The target was a phospholipase D-like domain-containing protein from Actinomycetota, possibly a single domain of it, with this sequence: MKSRSLRTSALSSHEELADALQGLFVAELLDPSSPIWIVTPWISDVVVIDNRSGLFTGLLPDLPRHPIRLIEVLASLLQRGGAVVIACRPDDHNRSFVDQLQNRASADGESHHRLSCRYASELHEKGILSGNVLVSGSMNLTYNGIRRLEESIVITNDADSVARTRHAYEDRWGVA

The starting design was a 79-residue minibinder: GPRVRIYTFDDPDRAHDFLDRVAEHARNPRLREGAARSAAELERGMTLFGFATDDVLLLPFETSKGEIRIVITLGPNAD

Predicted structure:
């Protein structure tokens, strides 16, 4: 499979990125990888699945009919037996995100054991690895990175790229 | 409620043929558009994207077993 590059300097390009991220997270919920890797200097509780129409509820009955934010998506993934690794900078913004997610996961009992959060003050890498799909490039996982800023993003399922990135993530951020 | 169909293929050529048939024959014009885009992406070997409107979801993805799964959801008022 080949890579797709996106430049988000136009409205339709931001819509394509948002649609790709929605598809990535829905696919992860349907078939959890162990784990999904989220490596980003900045992370926010942004909407990633727009379920206002209810179309996703037929597929994932637990999803409510409103825009669904990243913390709820990741908490649902953990409840479904998936695993999540987050690597980000230790700023108060990111700590607040991580604390909220950890609180949600702890309330569900066993699911918090599959959540791993790592802080690195020098983090410059940006990537989401979900199953065989890697999203990489200049985008932070924030409203501005998805919706506003001009970004250069690569989405790929190239086996060598995915394997090398998974190995690098496991070496730097993994728990085994 | 929404009508859901899930199709699973272990052969990308069969998944492509299925998407071509949906693009040719589906009554819903948004589903035809999404299927045509997904067929073209699959033919080029690119990562498949989801396609969602107010009343249609088409979501192809690769499972952990290497299968191609295609989810089609139609809203209650869609063809």
């Amino acid at each position: 499979m080949k890579s797709r590059s996106l430049r988000t300097s136009a409205l339709s390009s931001h819509e394509e990125l948002a649609d790709a991220l929605q598809g990535l997270f829905v696919a992860e919920l349907l078939d959890p990888s162990s784990p999904i890797w989220i490596v980003t200097p900045w992370i926010s509780d942004v909407v990633v699945i727009d379920n206002r129409s209810g179309l996703f509820t037929g597929l994932l009955p637990d999803l409510p009919r409103h825009p669904i934010r990243l913390i709820e998506v990741l908490a649902s993934l953990l409840q479904r037996g998936g695993a999540v690794v987050i690597a980000c900078r230790p700023d108060d913004h990111n700590r607040s995100f991580v604390d909220q997610l950890q609180n949600r996961a702890s309330a569900d009992g066993e699911s918090h054991h599959r959540l791993s959060c790592r802080y690195a003050s020098e983090l410059h890498e940006k990537g989401i690895l979900s199953g065989n799909v890697l999203v990489s490039g200049s985008m932070n996982l924030t409203y501005n990175g998805i919706r506003r800023l001009e970004e250069s993003i690569v989405i790929t399922n190239d086996a060598d790229s995915v394997a090398r990135t998974r190995h690098a993530y496991e070496d730097r951020w993994g728990v085994a | 409620g929404p009508r859901v169909r899930i199709y699973t293929f272990d052969d990308p050529d069969r998944a492509h043929d299925f998407l071509d048939r949906v693009a040719e024959h589906a009554r819903n014009p948004r589903l035809r558009e999404g299927a045509a885009r997904s067929a073209a992406e699959l033919e080029r070997g690119m990562t498949l994207f989801g396609f969602a409107t107010d009343d249609v979801l088409l979501l192809p993805f690769e499972t952990s077993k290497g299968e191609i799964r295609i989810v089609i959801t139609l809203g209650p008022n869609a063809d």

The site was largely nonpolar. Along a helical stretch of the target, G23 and V26 met binder L59, while A27 and L30 met binder F61. Nearby, target L55, F56, G58 and L59 formed a patch covered by the binder's strand residues V4, L57, V71 and T73. The binder's loop residue F49 lay against target R4, A20 and I155. Among the polar contacts, binder S64 hydrogen-bonded to target D31, and binder E41 formed a salt bridge with target R4, which also had the like charge of binder R44 close by.

All structures and outcomes here were computed by prediction, and none was measured. Each step changed the incumbent, the best design up to that point, and was compared with it.

## Step 1: L57Y

L57Y was computed to be strongly favorable and became the incumbent. In the binder's second strand, leucine had touched target L55 and F56, whereas tyrosine settled against F56 alone. A broad ring beside a phenylalanine may have covered this part of the site more fully than leucine could.

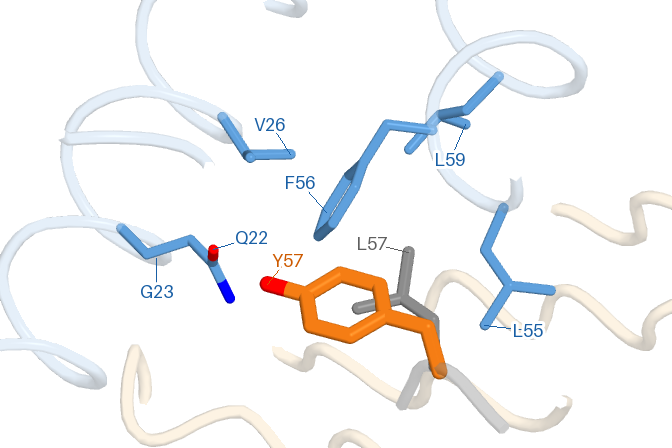
L57Y near target G23, L55 and F56, with the old side chain in gray, the new one in orange and target residues in blue. The close-ups each come from a single predicted structure, whose polar contacts are dashed; the text goes by what most predictions agree on, which may be fewer bonds.

## Step 2: G50L+E62Q+V71A

G50L+E62Q+V71A ranked far worse and was dropped. Binder loop residue 50, which had no lasting contact as glycine, now reached target D19, Q22 and G23. Binder residue 62 kept its backbone hydrogen bond to target N132, and the shortened residue 71 still touched target L59. Elsewhere, binder F49 left target A20 and I155, and the S64 side chain lost its bond to target D31. Thinner packing at 71 may have outweighed the new loop contacts, but no change was isolated.

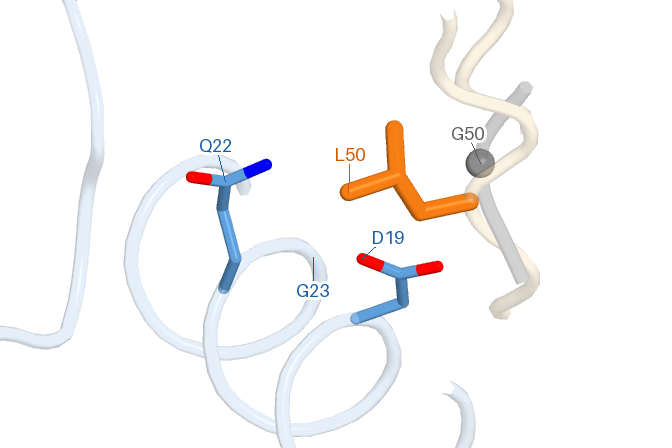
G50L beside target D19, Q22 and G23.

## Step 3: P12D+Y57I

With P12D+Y57I, the design was expected to be a much weaker binder, and the incumbent stayed. Position 12, in the binder's first helix, had no consistent target contact in either form. Isoleucine at 57 touched target L55 as well as F56, much as the original leucine had. Giving up the ring's bulk in an otherwise unchanged neighborhood was the likelier cost.

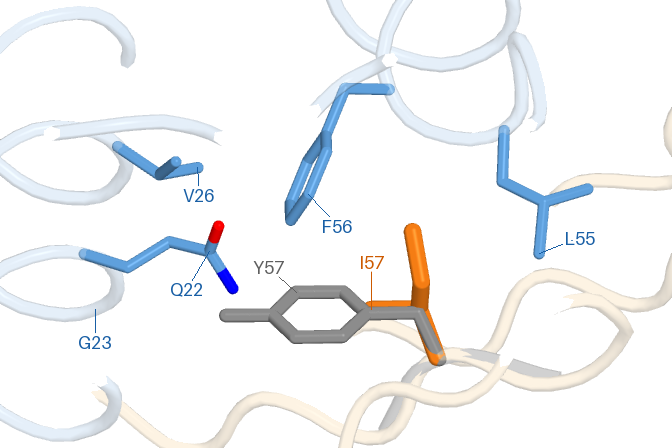
Y57I among target Q22, G23, V26, L55 and F56.

## Step 4: T73V

T73V ranked better and was carried forward. Threonine in the binder's third strand had rested against target L55; valine kept that contact and, in this model, also reached target L59. The two side chains have nearly the same shape, so the gain probably came from replacing a hydroxyl with a methyl group beside nonpolar leucines.

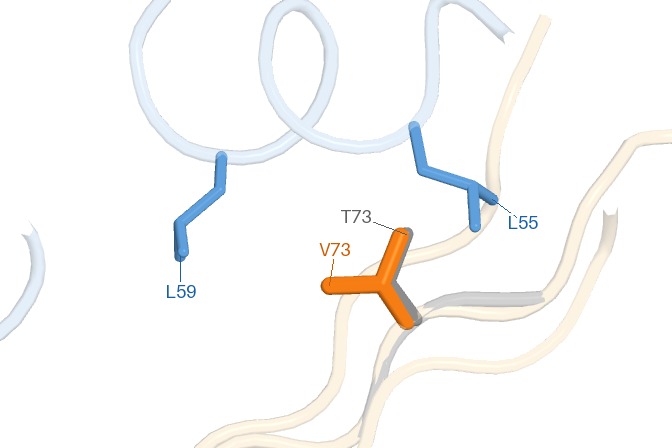
T73V next to target L55 and L59.

## Step 5: P12D

On its own, P12D left the ranking essentially unchanged and was not kept. Proline had made no regular contact, while aspartate formed a salt bridge with target R4. An exposed ion pair competes with water and often yields little. This neutral result also pointed to Y57I as the cause of the loss in step 3.

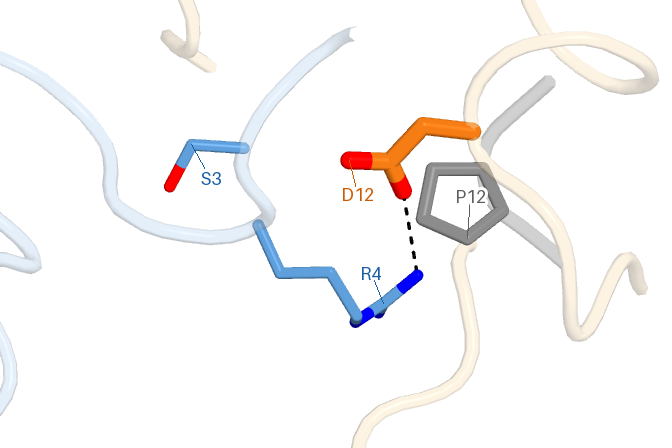
P12D near target S3 and R4.

## Step 6: F49Y+L59Y+R69H

F49Y+L59Y+R69H was computed to be highly unfavorable and was discarded. In the incumbent, binder F49 had lain against target R4, A20 and I155, binder L59 against target G23 and V26, and binder R69 at the fringe of target L30 and D31. The variant could not be placed reliably, so its contacts were unknown. Tyrosine may have been too large for the spot facing the helix at G23, though the other changes could have contributed.

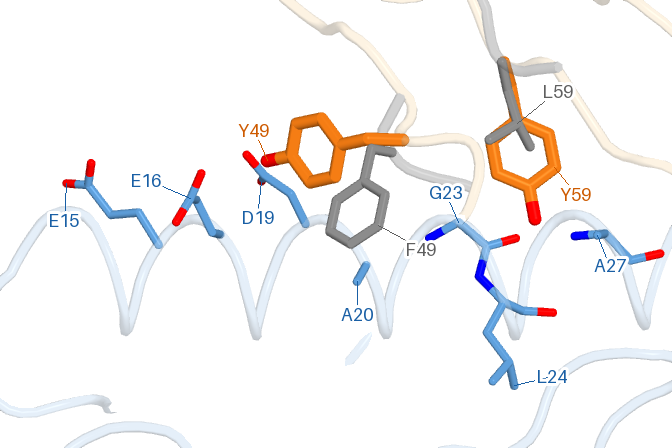
F49Y and L59Y laid onto the earlier design's pose, near target D19, A20, G23 and A27.

## Step 7: F49V+L59P

F49V+L59P ranked far below the incumbent, which was retained. Again the prediction gave no dependable binding arrangement. Valine removed the ring that had reached target A20 and I155, and proline replaced the leucine facing target G23 and V26. Proline lacks a backbone NH and fits poorly within strands, so it may also have distorted the binder's sheet.

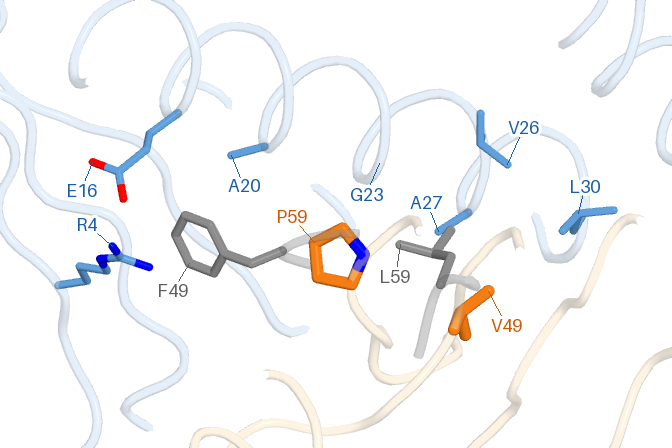
F49V and L59P laid onto the earlier design's pose, near target A20, G23, V26 and A27.

## Step 8: R44S

The computed effect of R44S was negligible, and it was not adopted. Arginine in the binder's second helix had leaned against target M1, while serine only grazed M1 and K2. Binder L48 gained a contact with target G23. Neither the length nor the charge of residue 44 seemed to matter much beside the target's N terminus.

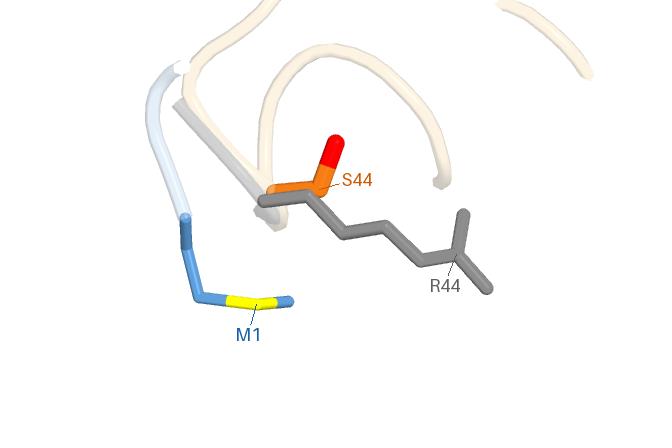
R44S beside target M1.

## Step 9: S38A+E62Q

S38A+E62Q was expected to give a stronger binder and became the incumbent. Binder residue 38 stayed clear of the target, although alanine generally suits a helix better than serine does. At 62, glutamate had touched and hydrogen-bonded to target N132, and glutamine bonded to it through the backbone. Binder T47 gained a hydrogen bond to target N157 and binder L59 reached target A27, while binder F49 lost its contacts with target R4, A20 and I155. This mixed exchange did not clearly explain the gain or assign it to either change.

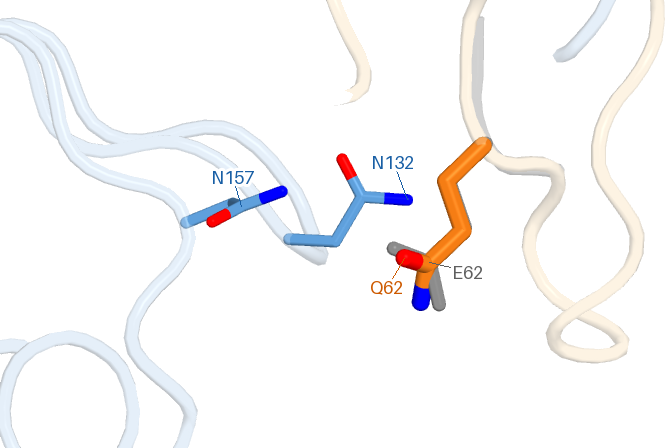
E62Q near target N132 and N157.

## Step 10: G75S

G75S ranked level with the incumbent and was set aside. Glycine and serine in this binder loop both just brushed target L55. The bond from binder T47 to target N157 and the contact of binder L59 with target A27 disappeared, suggesting that neither was essential.

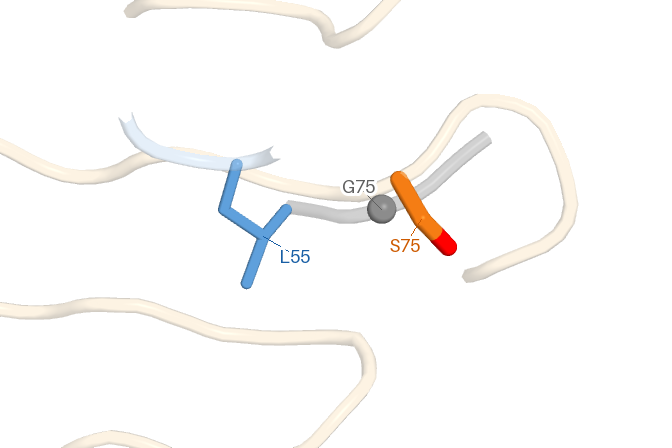
G75S near target L55.

## Step 11: E24R+Y57A+V73I

A much weaker binder was expected from E24R+Y57A+V73I, so the incumbent stood. Binder residue 24 engaged the target with neither charge. Alanine at 57 touched target L55 instead of F56, and isoleucine at 73 extended from target L55 to F56 and L59. The binder shifted, its own L59 leaving target G23 and A27 for F56. Neighboring side chains may have been moving into the space vacated by tyrosine, at the expense of the fit along the helix.

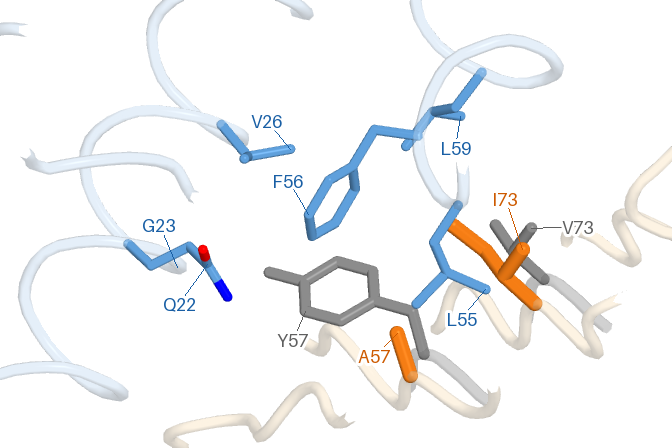
Y57A and V73I near target G23, V26, L55, F56 and L59.

## Step 12: E41F

E41F proved strongly unfavorable in the computation and was rejected. Glutamate in the binder's second helix had by now only a marginal contact with target R4, and phenylalanine found no stable partner. The contacts did not explain so large a loss. Removing a negative charge near the arginine, or disturbing the binder's own structure with a bulky ring, might have been responsible.

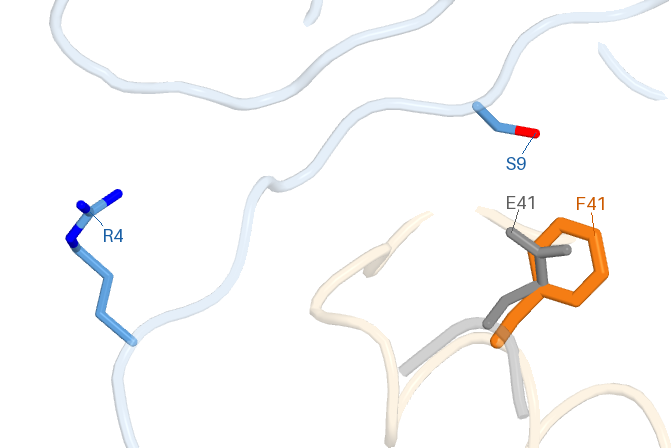
E41F near target R4 and S9.

## Step 13: V4A+L59I+V73L

V4A+L59I+V73L ranked far worse and went no further. Alanine in the binder's first strand still touched target G58 and L59. Isoleucine at binder position 59 kept target G23 and V26 but lost A27, and leucine at 73 spread from target L55 onto F56 and L59. Binder M46 also left target I155. All the new side chains were nonpolar, which suggested that shape mattered as well as hydrophobicity.

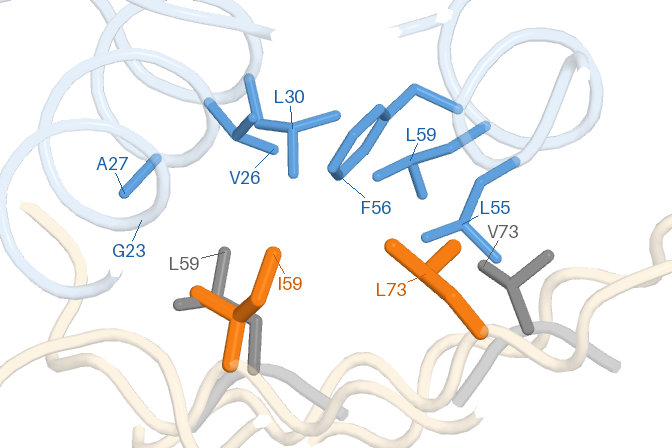
L59I and V73L near target G23, V26, A27, L55, F56 and L59.

## Step 14: P12D+G50L+Y57I

P12D+G50L+Y57I was computed to be favorable, and all three changes were carried forward. Binder residue 12 again had no regular contact. Where glycine 50 had only skimmed target D19, leucine lay against target Q22, G23 and F56. Isoleucine 57 covered target L55 and F56, binder L48 gained target G23, and binder L59 lost target A27.

P12D+Y57I had fared badly in step 3, and G50L had been part of a poor variant that retained tyrosine in step 2. Leucine 50 and isoleucine 57 may therefore have been complementary, with the smaller residue at 57 leaving room for the leucine to reach target F56. The incumbent had also changed since those steps, so this remained an inference.

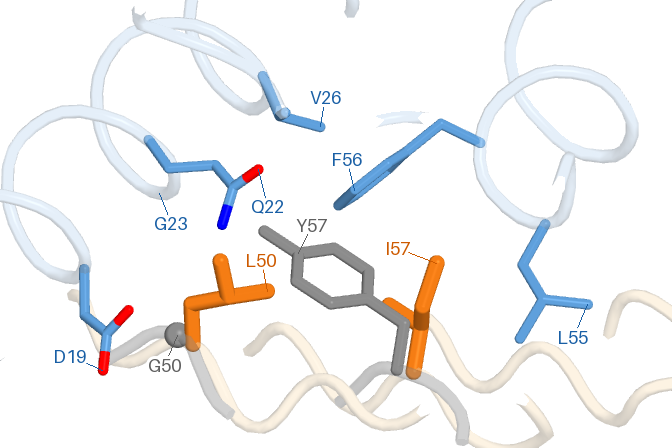
Y57I and G50L near target Q22, G23, L55 and F56.

## Step 15: M46R+D54Q+V73Y

M46R+D54Q+V73Y was expected to bind much more weakly and was abandoned. Binder M46 had rested on target I155 and N157, whereas arginine turned toward target S9. Binder residue 54 remained peripheral. Tyrosine at 73 moved from target L55 to G58 and L59, and the binder shifted, with its P2 and V4 both losing target G58. The ring may have crowded these neighbors, while a charged residue at 46 was probably a poor partner for isoleucine.

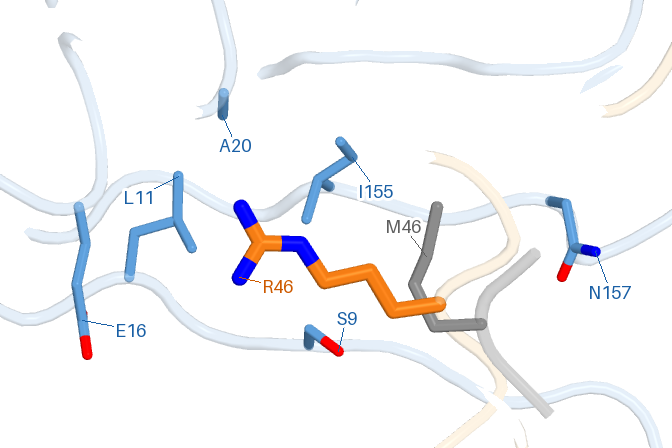
M46R near target S9, I155 and N157.

## Step 16: D55W+S64T+L74M

D55W+S64T+L74M ranked worse, leaving the incumbent in place. Binder residues 55 and 74 scarcely reached target L55 before or after. Threonine 64 preserved the hydrogen bonds to target D31 and added packing against D31 and S33. However, binder Q62 lost its backbone bond to target N132, and binder M46 lost target N157. The extra methyl group may have displaced this edge, but the changes could not be separated.

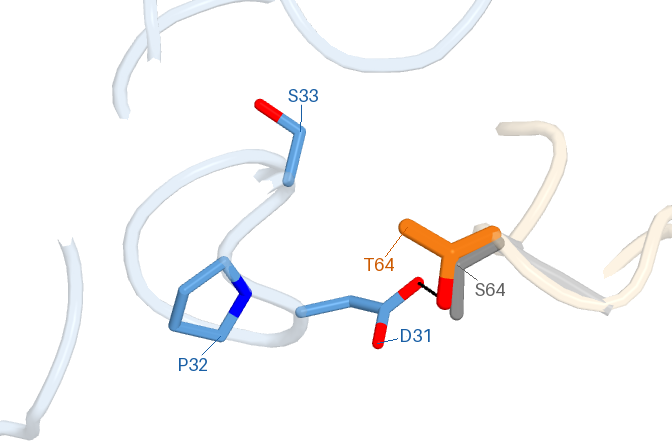
S64T beside target D31, P32 and S33.

## Step 17: T47Y

T47Y made no appreciable difference to the ranking and was not retained. Threonine in this binder loop had hydrogen-bonded to target N157. Tyrosine instead lay against N157 and bonded to target K2, while binder M46 lost its own contact with N157. The gains and losses apparently balanced.

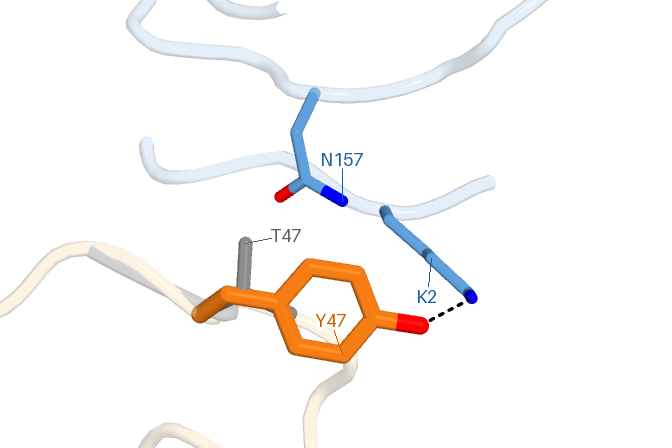
T47Y near target K2 and N157.

## Step 18: L59I

L59I was computed to be severely unfavorable, and leucine was kept. Binder L59 had rested against target V26, but with isoleucine the complex could no longer be modelled with confidence. The two residues have the same size, so branching closer to the backbone probably spoiled a close fit against the helix. This change alone might have accounted for the loss in step 13.

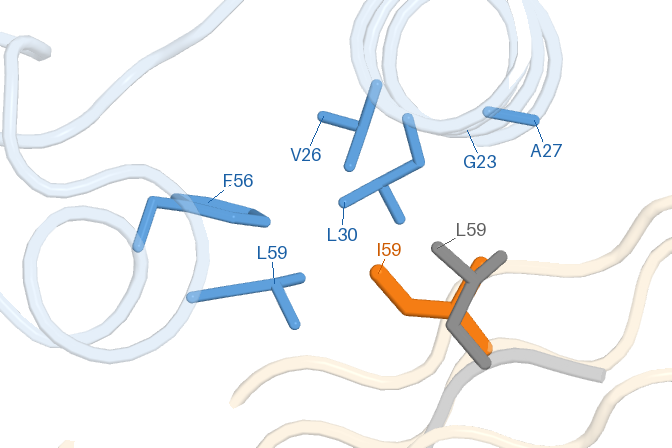
L59I near target G23, V26, A27 and L30.

## The resulting design

The best design was the incumbent from step 14, which ranked far better than the start and had a confidently predicted interface. Relative to the start it carried P12D+S38A+G50L+L57I+E62Q+T73V: GPRVRIYTFDDDDRAHDFLDRVAEHARNPRLREGAARAAAELERGMTLFLFATDDVILLPFQTSKGEIRIVIVLGPNAD

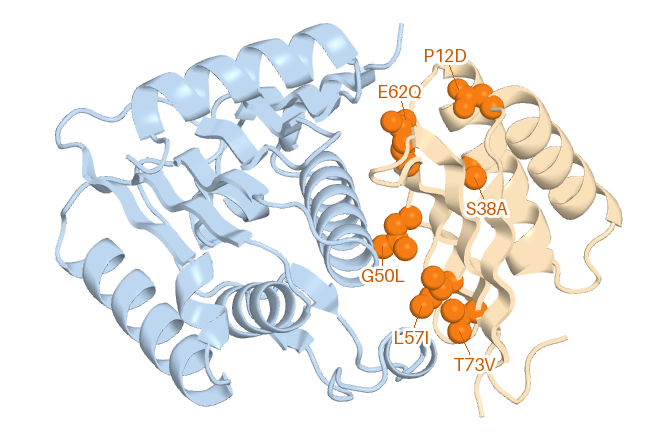
The final complex, with the target in pale blue, the binder in pale orange and side chains that differ from the start as orange spheres.

The predictions favored a closely fitted nonpolar surface. Along the target helix, that meant leucine at binder position 59 against V26, with the untested F61 over A27 and L30. Target F56 was well served by tyrosine at binder 57, and the best design covered it with isoleucine at 57 together with leucine at 50. Around target L55, G58 and L59, valine was preferred to threonine at binder 73, alongside binder P2, V4 and V71. Binder M46 and L48 extended the nonpolar cover to target I155 and to G23, L24 and V133, respectively.

At the polar edges, the favored design bonded binder S64 to target D31, binder Q62 and T63 to target N132 through backbone hydrogen bonds, and binder T47 to target N157. Binder positions 12, 44, 47 and 75 tolerated the changes tried.

The predictions argued most directly against isoleucine at binder 59 and phenylalanine at 41. They also disfavored variants that put tyrosine or proline at 59, gave up the ring at 57 without leucine at 50, enlarged residue 73, or trimmed valine 4 or 71, although each of those changes was seen only in combination with others.